# An antibody Fv against a Bacillaceae helix-turn-helix protein

The target was a helix-turn-helix protein from Bacillaceae, possibly a single domain of a larger protein.

Target sequence: MSTGNNIRKYRELKNFTKEELALKARIGIQTLEAYESDEREPKLDTILKISTVLDIPASDLLENKEKKEMDSELKEPH

The binder was an antibody Fv with a heavy chain (HC) and a light chain (LC).

Starting design: VH: EVQLVQSGAEVKKPGASVKVSCKASGYTSTRYVMHWVRQAPGQGLEWIGYIIPKLGYTTYRRKFQGRVTMTADTSTSTVYMELSSLRSEDTAVYYCAREEKIRDSPSYIIYWGQGTLVTVSS VL: DVQVTQSPSSLSASVGDRVTITCRSSQSKLNGYIFYFLSWYLHKPGKAPQLLIYEQSNRASGVPDRFSGSGSGTDFTLTISSLQPEDFATYYCQQDLNLSWTFGQGTKVEIK

The predicted pose of the binder on its target:
Amino acid sequence: MSTGNNIRKYRELKNFTKEELALKARIGIQTLEAYESDEREPKLDTILKISTVLDIPASDLLENKEKKEMDSELKEPH
Amino acid sequence: EVQLVQSGAEVKKPGASVKVSCKASGYTSTRYVMHWVRQAPGQGLEWIGYIIPKLGYTTYRRKFQGRVTMTADTSTSTVYMELSSLRSEDTAVYYCAREEKIRDSPSYIIYWGQGTLVTVSS
Amino acid sequence: DVQVTQSPSSLSASVGDRVTITCRSSQSKLNGYIFYFLSWYLHKPGKAPQLLIYEQSNRASGVPDRFSGSGSGTDFTLTISSLQPEDFATYYCQQDLNLSWTFGQGTKVEIK
């Protein structure tokens, strides 16, 4: 699934409105709509904001190849 | 530009309730979050909770759960915070803080009210 | 509950000094994807808090260049490069996680 489809899927599964997600992540609602429709691709920082609001692993929002790269980058070193 | 004007100072007895208002003037929208913060004498800033008026959502810090109620009247651009079962340690200056979301703006915009002194004494 | 700890609790400095205040969040990073916003406020008695820095390092409108913020993860720093007489105040860091705010305990800056 695309990143945009995953954002919409998990947002609906977690019972978030677009408005609530946008407010909590500090992103524009039209920008969020563009992400969910795949008109725009969110950057890693934006993916982290969204996954934090939805309380899911950020890797769950990504396509498979990006998921592997994110898991290696997001591990916090000592 | 938004200005937040809070209701005037209040003197209350222990066990009473207080309701503080926070009214926005100037350019306004329904897309905002209103936070409430207090500062007791000699103490730091303490967050109480928020209301998202458009969605009817509230979240209160656990310490205040059961004693605080936040409501909004969007037709008058006014938010209220009511604190019940007042004690002397509730003596503080109470601030409203409005987190404004203006159409896809990248900037973070927050407005603060002037503060409302609530004194709880017997 | 999340705790946000500032260091130092107070300090005395002279005009022109470089001042550094640190802020540490107890927010867990167990899953490695928790993101929150960190802000710095200046607060003077009888006045509303004044936003200085938002989203870790962005200066708010009208805030002088001598104020800068840095840091990531759990450790954040406010720096005042050359302290001015009007900078006498109490400074607060503030964590915003999903609209839930946590303030540090404050750092009182006194000018000698």
């Amino acid at each position: 699934m695309s990143t945009g489809n995953n954002i919409r899927k998990y947002r609906e599964l977690k019972n978030f409105t677009k408005e609530e997600l946008a407010l909590k992540a500090r992103i524009g609602i039209q920008t969020l709509e563009a992400y969910e429709s795949d008109e725009r691709e969110p950057k890693l920082d934006t993916i982290l904001k969204i996954s934090t609001v939805l309380d899911i692993p950020a890797s769950d929002l990504l396509e498979n190849k990006e998921k592997k790269e994110m898991d290696s980058e997001l591990k916090e070193p000592h | 530009e938004v200005q937040l004007v809070q209701s005037g100072a209040e003197v209350k007895k222990p066990g009473a309730s207080v309701k503080v208002s926070c009214k926005a003037s100037g350019y306004t929208s329904t897309r905002y979050v209103m936070h409430w913060v207090r500062q007791a004498p000699g103490q730091g800033l303490e967050w109480i909770g928020y209301i998202i008026p458009k969605l009817g959502y509230t979240t209160y810090r656990r310490k205040f759960q059961g004693r605080v109620t936040m409501t909004a009247d969007t037709s008058t651009s006014t938010v209220y915070m009511e604190l019940s079962s007042l004690r002397s340690e509730d003596t503080a200056v109470y601030y409203c803080a409005r987190e404004e979301k203006i159409r896809d703006s990248p900037s973070y915009i927050i407005y603060w009210g002037q503060g409302t002194l609530v004194t709880v004494s017997s | 509950d999340v705790q946000v700890t500032q260091s130092p609790s107070s300090l005395s400095a002279s005009v022109g000094d470089r001042v550094t205040i640190t802020c540490r969040s107890s927010q867990s990073k167990l899953n490695g994807y928790i993101f929150y916003f960190l802000s710095w406020y200046l607060h003077k008695p009888g006045k509303a808090p004044q936003l200085l820095i938002y989203e870790q390092s962005n200066r708010a409108s009208g805030v002088p260049d001598r104020f800068s913020g840095s840091g990531s993860g759990t450790d954040f720093t406010l720096t005042i490069s050359s302290l001015q007489p009007e900078d006498f105040a109490t400074y607060y860091c503030q964590q915003d996680l999903n609209l839930s705010w946590t303030f540090g305990q404050g750092t009182k800056v006194e000018i000698k």

The site on the target ran from a helix bearing Glu19, Glu20, Leu23 and Lys24, through a turn containing Arg26, Ile27 and Gly28, into a helix beginning at Ile29. It also included Arg40 and a helical face from Asp45 to Val53.

Binder residues are marked HC or LC, and unmarked residues belong to the target. Numbering is sequential along each chain and follows no antibody scheme. All structures and all effects on binding were computed rather than measured.

## HC CDR3 at the start of a helix

The first variant carried HC R103D, replacing an arginine that only grazed Gln30. With this change, the binder formed a predicted interaction stronger than that of the starting design, and it became the running best.

HC Asp103 made a hydrogen bond to the backbone of Ile29. The first turn of a helix exposes backbone NH groups and carries a partial positive charge, so it probably suited a carboxylate better than a positive arginine.

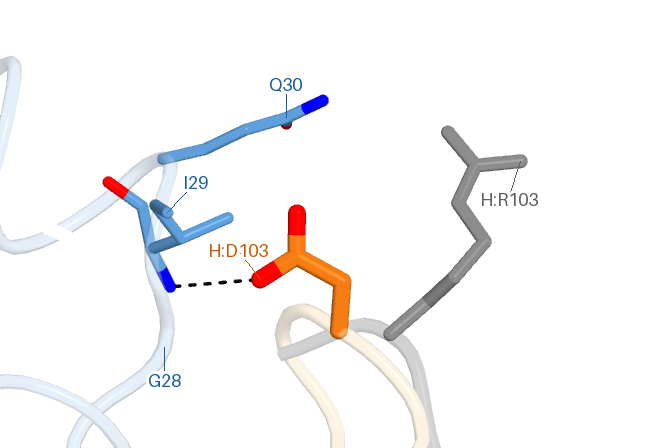
HC R103D beside Gly28, Ile29 and Gln30, with the old side chain in gray, the new one in orange and target residues in blue. Here and below, any dashes link polar atoms that lie close in one sampled model; a bond that most other predictions lack is treated as absent in the text.

## LC CDR1 along the helical face

LC F35N replaced a phenylalanine that lay against Leu48 and Lys49 and had a backbone hydrogen bond with Thr52. The change was predicted to impair binding severely and was dropped.

LC Asn35 found no stable contact, and the binder shifted, losing HC contacts with Glu19 and Leu23 while gaining others with Lys24, Arg26 and Arg40. A small polar amide probably could not replace the broad nonpolar surface that had helped to position the Fv.

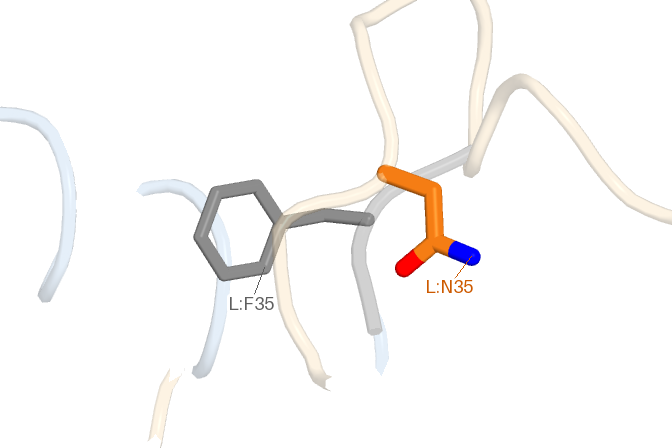
LC F35N, with the old binder laid onto the new pose and no target residue near enough to draw.

LC F37H changed a ring that touched Ala25, Arg26 and Lys49. With histidine there, computed binding came out weaker than for the running best, so the phenylalanine stayed.

LC His37 retained only Arg26, although HC Asp103 gained contact with Gly28. The smaller, more polar ring seemed less able to span the gap between the turn and Lys49.

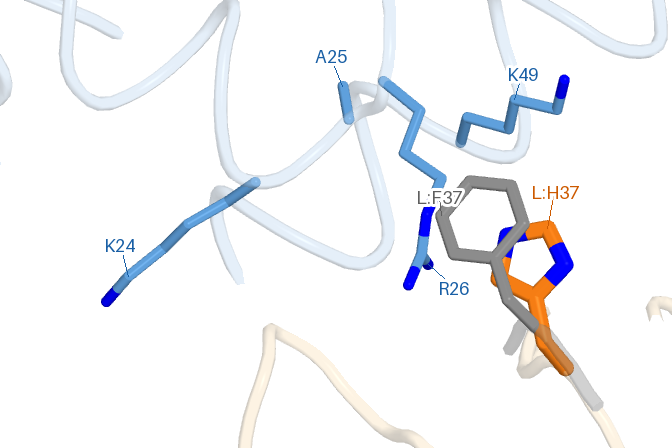
LC F37H with Lys24, Ala25, Arg26 and Lys49 of the target.

LC Y33N replaced a tyrosine resting on Leu48. Computationally, this variant bound comparably to the running best, and it was not carried forward.

LC Asn33 merely brushed Leu48, Thr52 and Leu74, while HC Asp103 again picked up Gly28. The tyrosine's contact apparently contributed little, a reminder that touching the target and adding to binding are different things.

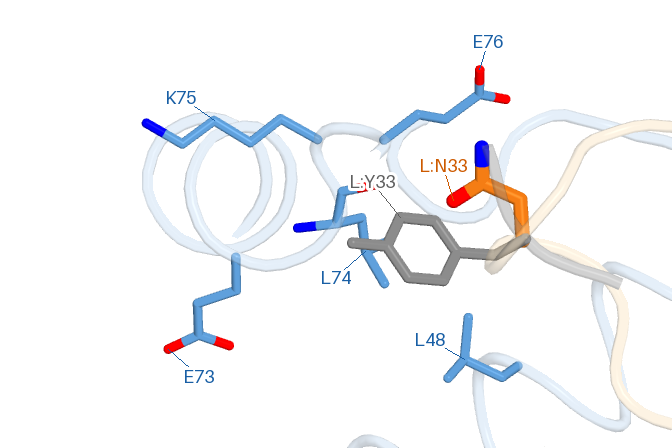
LC Y33N with Leu48 and the target stretch from Glu73 to Glu76.

LC F37P put proline in place of the ring that met Ala25, Arg26 and Lys49. Against the running best, predicted binding was far weaker, and the change was discarded.

LC Pro37 had no lasting contact. The binder moved, and HC Tyr108 left Arg26, among other rearrangements. Besides removing the ring, proline restricts the backbone and may have distorted the loop.

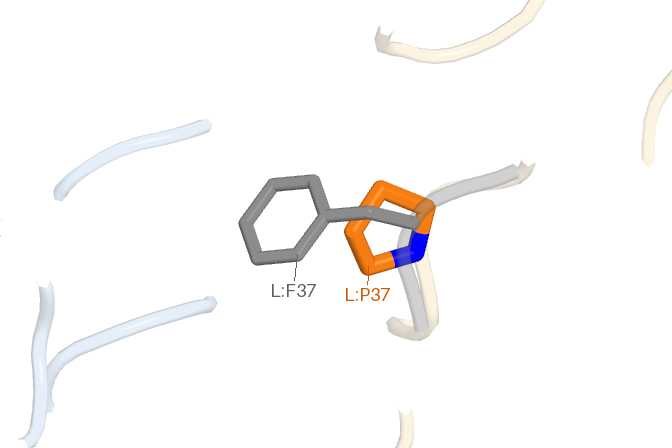
LC F37P, with the old binder superimposed on the new pose and no target residue within drawing range.

## Loops surrounding the target's turn

HC D103T exchanged the aspartate bonded to the Ile29 backbone for threonine. Carrying it, the binder formed a much weaker modelled interaction than the running best, which stood.

HC Thr103 only skimmed Gly28, and the pose shifted, with HC CDR2 losing contacts at Glu19 and Glu20. Threonine can form hydrogen bonds, but it probably lacked the charge and geometry that suited this helix end.

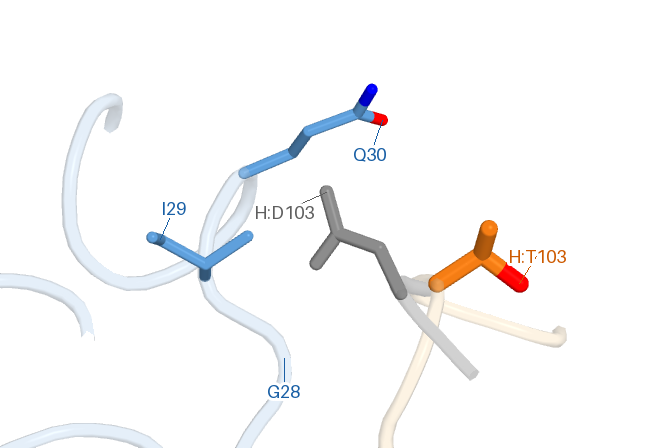
HC D103T near Gly28, Ile29 and Gln30.

LC D96W replaced an aspartate that formed a salt bridge with Arg26. The calculations indicated that it greatly impaired binding, and it was not kept.

LC Trp96 lay against Lys24 and Arg26, while the HC gained contacts around the turn and lost others at Glu19, Glu20 and Leu23. The new packing apparently did not make up for removing a charged partner of Arg26, and the indole's bulk may have added strain.

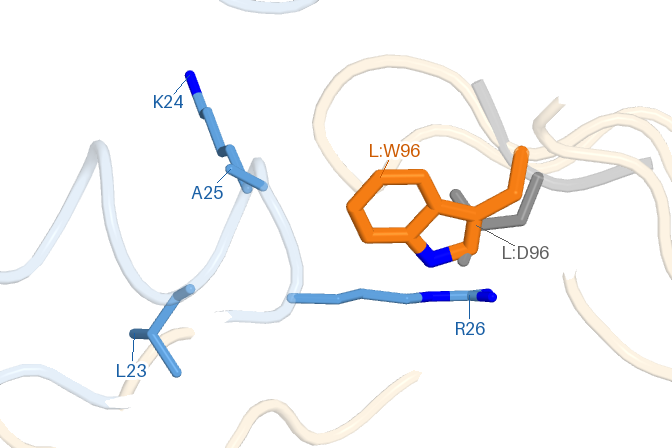
LC D96W with Leu23, Lys24, Ala25 and Arg26.

LC F37Y added a hydroxyl to the ring contacting Ala25, Arg26 and Lys49. Predicted binding came out far weaker than for the running best, so the change was set aside.

LC Tyr37 kept Arg26 and formed a hydrogen bond to the Ala25 backbone but, like histidine and proline, lost Lys49. In this pose, accommodating a polar hydroxyl may have cost more than the bond returned, though the contacts alone did not explain so large a drop.

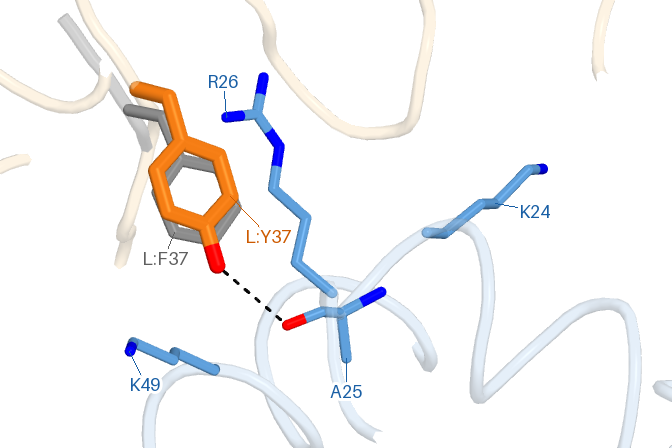
LC F37Y among Lys24, Ala25, Arg26 and Lys49.

HC D103L swapped the aspartate at the Ile29 backbone for a nonpolar residue of similar shape. Computationally, the variant bound very unfavorably compared with the running best and was dropped.

HC Leu103 scarcely reached Ile29. Its side chain cannot accept a hydrogen bond, which suggested that the aspartate's chemistry mattered more than the space it filled.

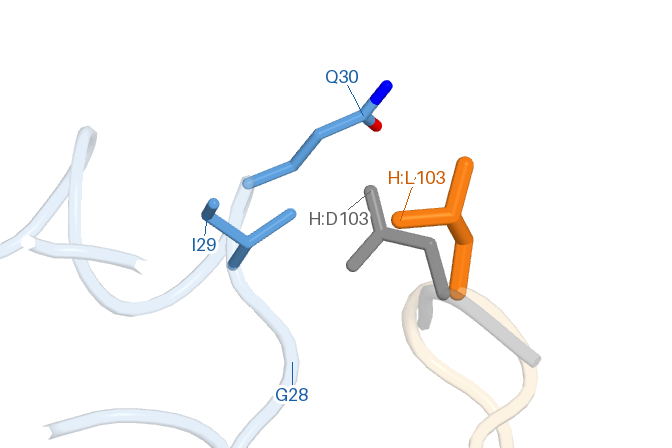
HC D103L beside Gly28, Ile29 and Gln30.

LC N98M replaced an asparagine that hydrogen-bonded to the Thr52 backbone and touched Val53. Relative to the running best, modelled binding was much weaker, and the asparagine was retained.

LC Met98 still touched Val53, but the hydrogen bond was gone. Backbone carbonyls near the end of a helix often lack partners, and methionine probably left one without the donor that the amide had supplied.

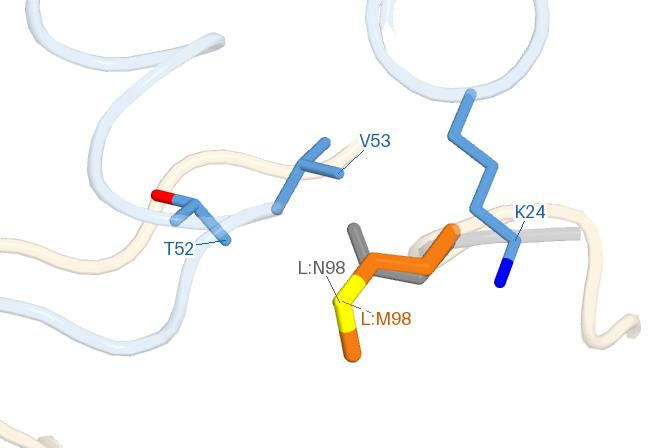
LC N98M with Lys24, Thr52 and Val53.

LC L99I substituted an isomer for the leucine lying against Lys24. The resulting binder formed a weaker predicted interaction than the running best and went no further.

LC Ile99 also contacted Lys24, so the contacts did not explain the difference. Isoleucine branches closer to the backbone and may have fitted the loop less comfortably.

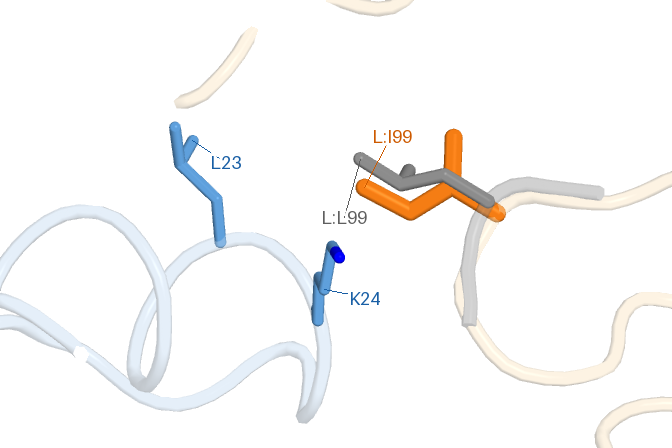
LC L99I next to Leu23 and Lys24.

HC D103Y placed an aromatic ring where aspartate bonded to the Ile29 backbone. This change was predicted to weaken binding sharply, and the aspartate stayed.

HC Tyr103 made no consistent contact. HC Asp104 gained a hydrogen bond to the Thr31 backbone, and HC Leu55 lost Glu19. Together with arginine, threonine and leucine, tyrosine pointed to a preference for a compact, negative acceptor at this helix end.

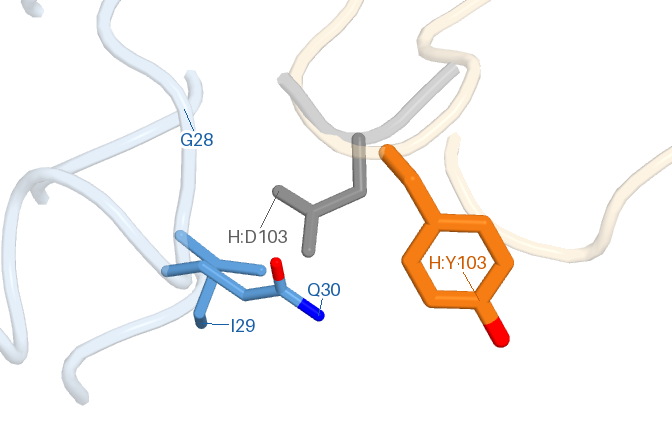
HC D103Y with Gly28, Ile29 and Gln30.

## HC CDR3 and LC CDR1 from Leu23 to Asp45

HC K101I replaced a lysine that touched Leu23 and held its positive charge close to Arg26. With isoleucine, computed binding came out stronger, and this variant became the running best.

HC Ile101 nestled against Leu23, Arg26 and Ile27, probably both relieving charge repulsion and improving nonpolar packing. The binder also settled into a different pose. HC Arg31 gained Leu23 and a hydrogen bond to the Ile27 backbone, HC Ile52 reached Lys24, and some packing against Glu19 and Glu20 was lost.

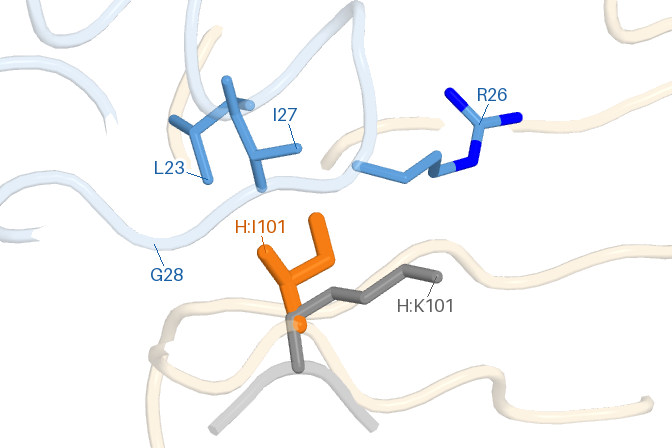
HC K101I with Leu23, Arg26, Ile27 and Gly28, the old binder laid onto the new pose.

HC D104T removed an aspartate that, in this pose, formed a salt bridge with Arg40. Computationally, the variant bound about as well as the running best, which was kept.

HC Thr104 had no steady partner, but HC Arg31 reached Ile29 and HC Ile102 formed a backbone-to-backbone hydrogen bond with Gly28. Either these offset the loss or the salt bridge was worth little, as is common for those exposed to water.

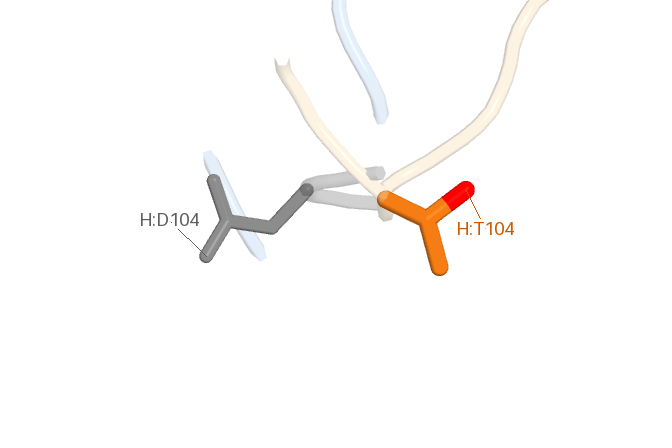
HC D104T, with the old binder overlaid on the new pose and no target residue close enough to show.

LC F37M replaced a phenylalanine that now rested against Asp45 instead of Ala25, Arg26 and Lys49. Compared with the running best, predicted binding was roughly equivalent, and the change was not adopted.

LC Met37 made no persistent contact. The position may have mattered less after the shift, or flexible, nonpolar methionine may have been easier to accommodate than histidine, proline or tyrosine. Those had been tried in the earlier pose, so the explanations could not be separated.

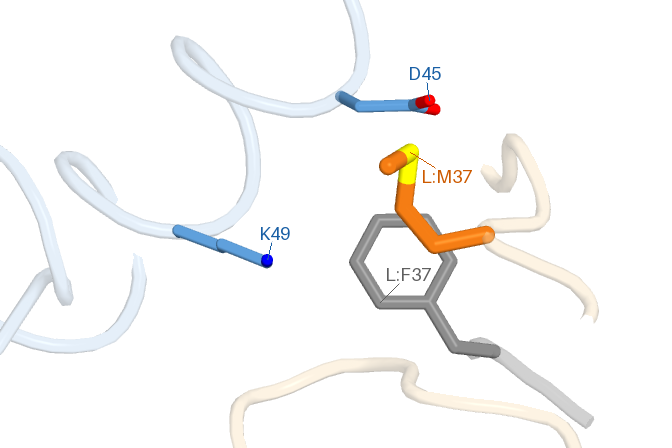
LC F37M near Asp45 and Lys49.

HC I101Y enlarged the residue that sat against Leu23, Arg26 and Ile27. Carrying tyrosine, the binder formed a far weaker modelled interaction than the running best, so isoleucine remained.

HC Tyr101 held only Leu23. HC Arg31 lost its bond to Ile27 and HC CDR2 lost packing at Leu23 and Lys24, although contacts returned elsewhere at Arg26, Thr52 and Val53. Tyrosine is also uncharged, so removing the lysine's charge was apparently not sufficient: the side chain probably had to fit the turn as well.

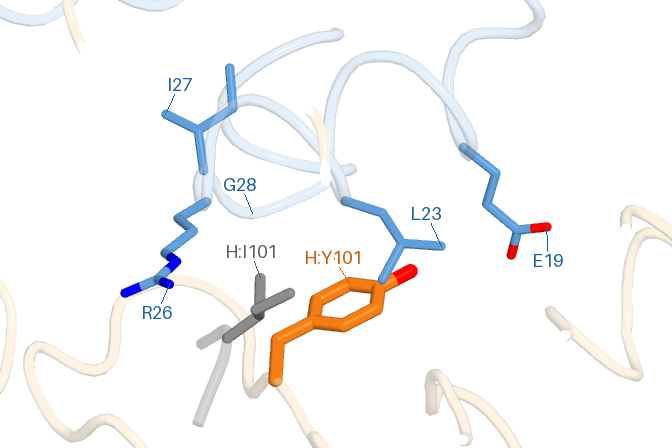
HC I101Y with Glu19, Leu23, Arg26, Ile27 and Gly28.

HC D104E lengthened the acidic side chain paired with Arg40. It made essentially no difference to predicted binding, and the running best stood.

HC Glu104 kept the charge but not the salt bridge. As with threonine, HC Arg31 gained Ile29 and HC Ile102 bonded to Gly28, while here LC Phe35 lost Lys49. Both substitutions suggested that the Arg40 pairing was dispensable.

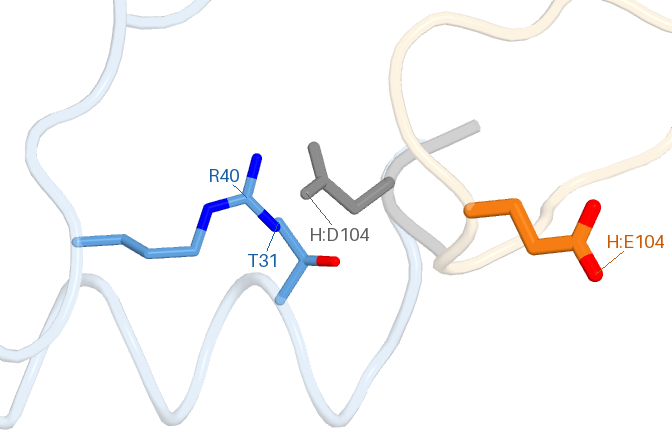
HC D104E with Thr31 and Arg40.

## The interface as a whole

The best design overall carried HC R103D and HC K101I. Its predicted binding was far better than that of the start, and its interface was modelled with moderate confidence.

Final design: VH: EVQLVQSGAEVKKPGASVKVSCKASGYTSTRYVMHWVRQAPGQGLEWIGYIIPKLGYTTYRRKFQGRVTMTADTSTSTVYMELSSLRSEDTAVYYCAREEIIDDSPSYIIYWGQGTLVTVSS VL: DVQVTQSPSSLSASVGDRVTITCRSSQSKLNGYIFYFLSWYLHKPGKAPQLLIYEQSNRASGVPDRFSGSGSGTDFTLTISSLQPEDFATYYCQQDLNLSWTFGQGTKVEIK

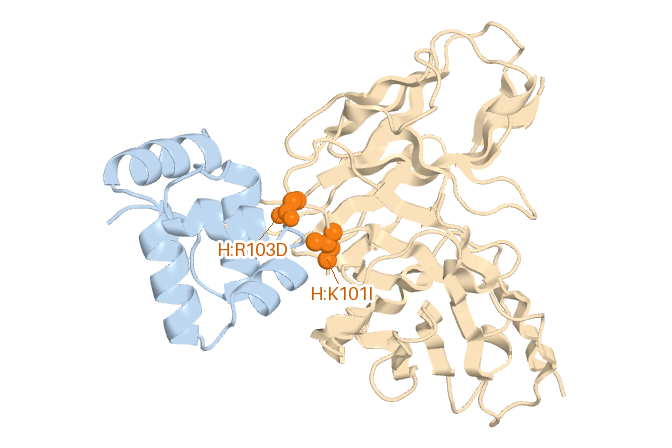
The whole final complex, with the target in pale blue, the binder in pale orange and the side chains changed by HC R103D and HC K101I as orange spheres.

The predictions favored a binder whose HC CDR3 matched the target's turn and the helix after it. At HC 103 they favored aspartate, which in the final model bonded to the backbone of Ile29, Gln30 and Thr31. At HC 101 they favored a compact nonpolar residue, isoleucine, against Leu23, Arg26 and Ile27, and argued against a positive charge or a bulky ring.

On the light chain, they favored a large nonpolar surface from LC Phe35 against Leu48 and Lys49, a negative charge from LC Asp96 near Arg26, an amide from LC Asn98 near Thr52, and leucine over isoleucine at LC 99. These preferences came from the earlier pose, and the final model no longer showed the LC Asp96 salt bridge or the LC Asn98 hydrogen bond. LC 37 accepted methionine in the later pose, whereas polar rings and proline were disfavored in the earlier one. LC 33 and HC 104 tolerated the changes tried. Above all, the predictions argued against trading a well-placed polar partner of Arg26 or the target's backbone for extra bulk.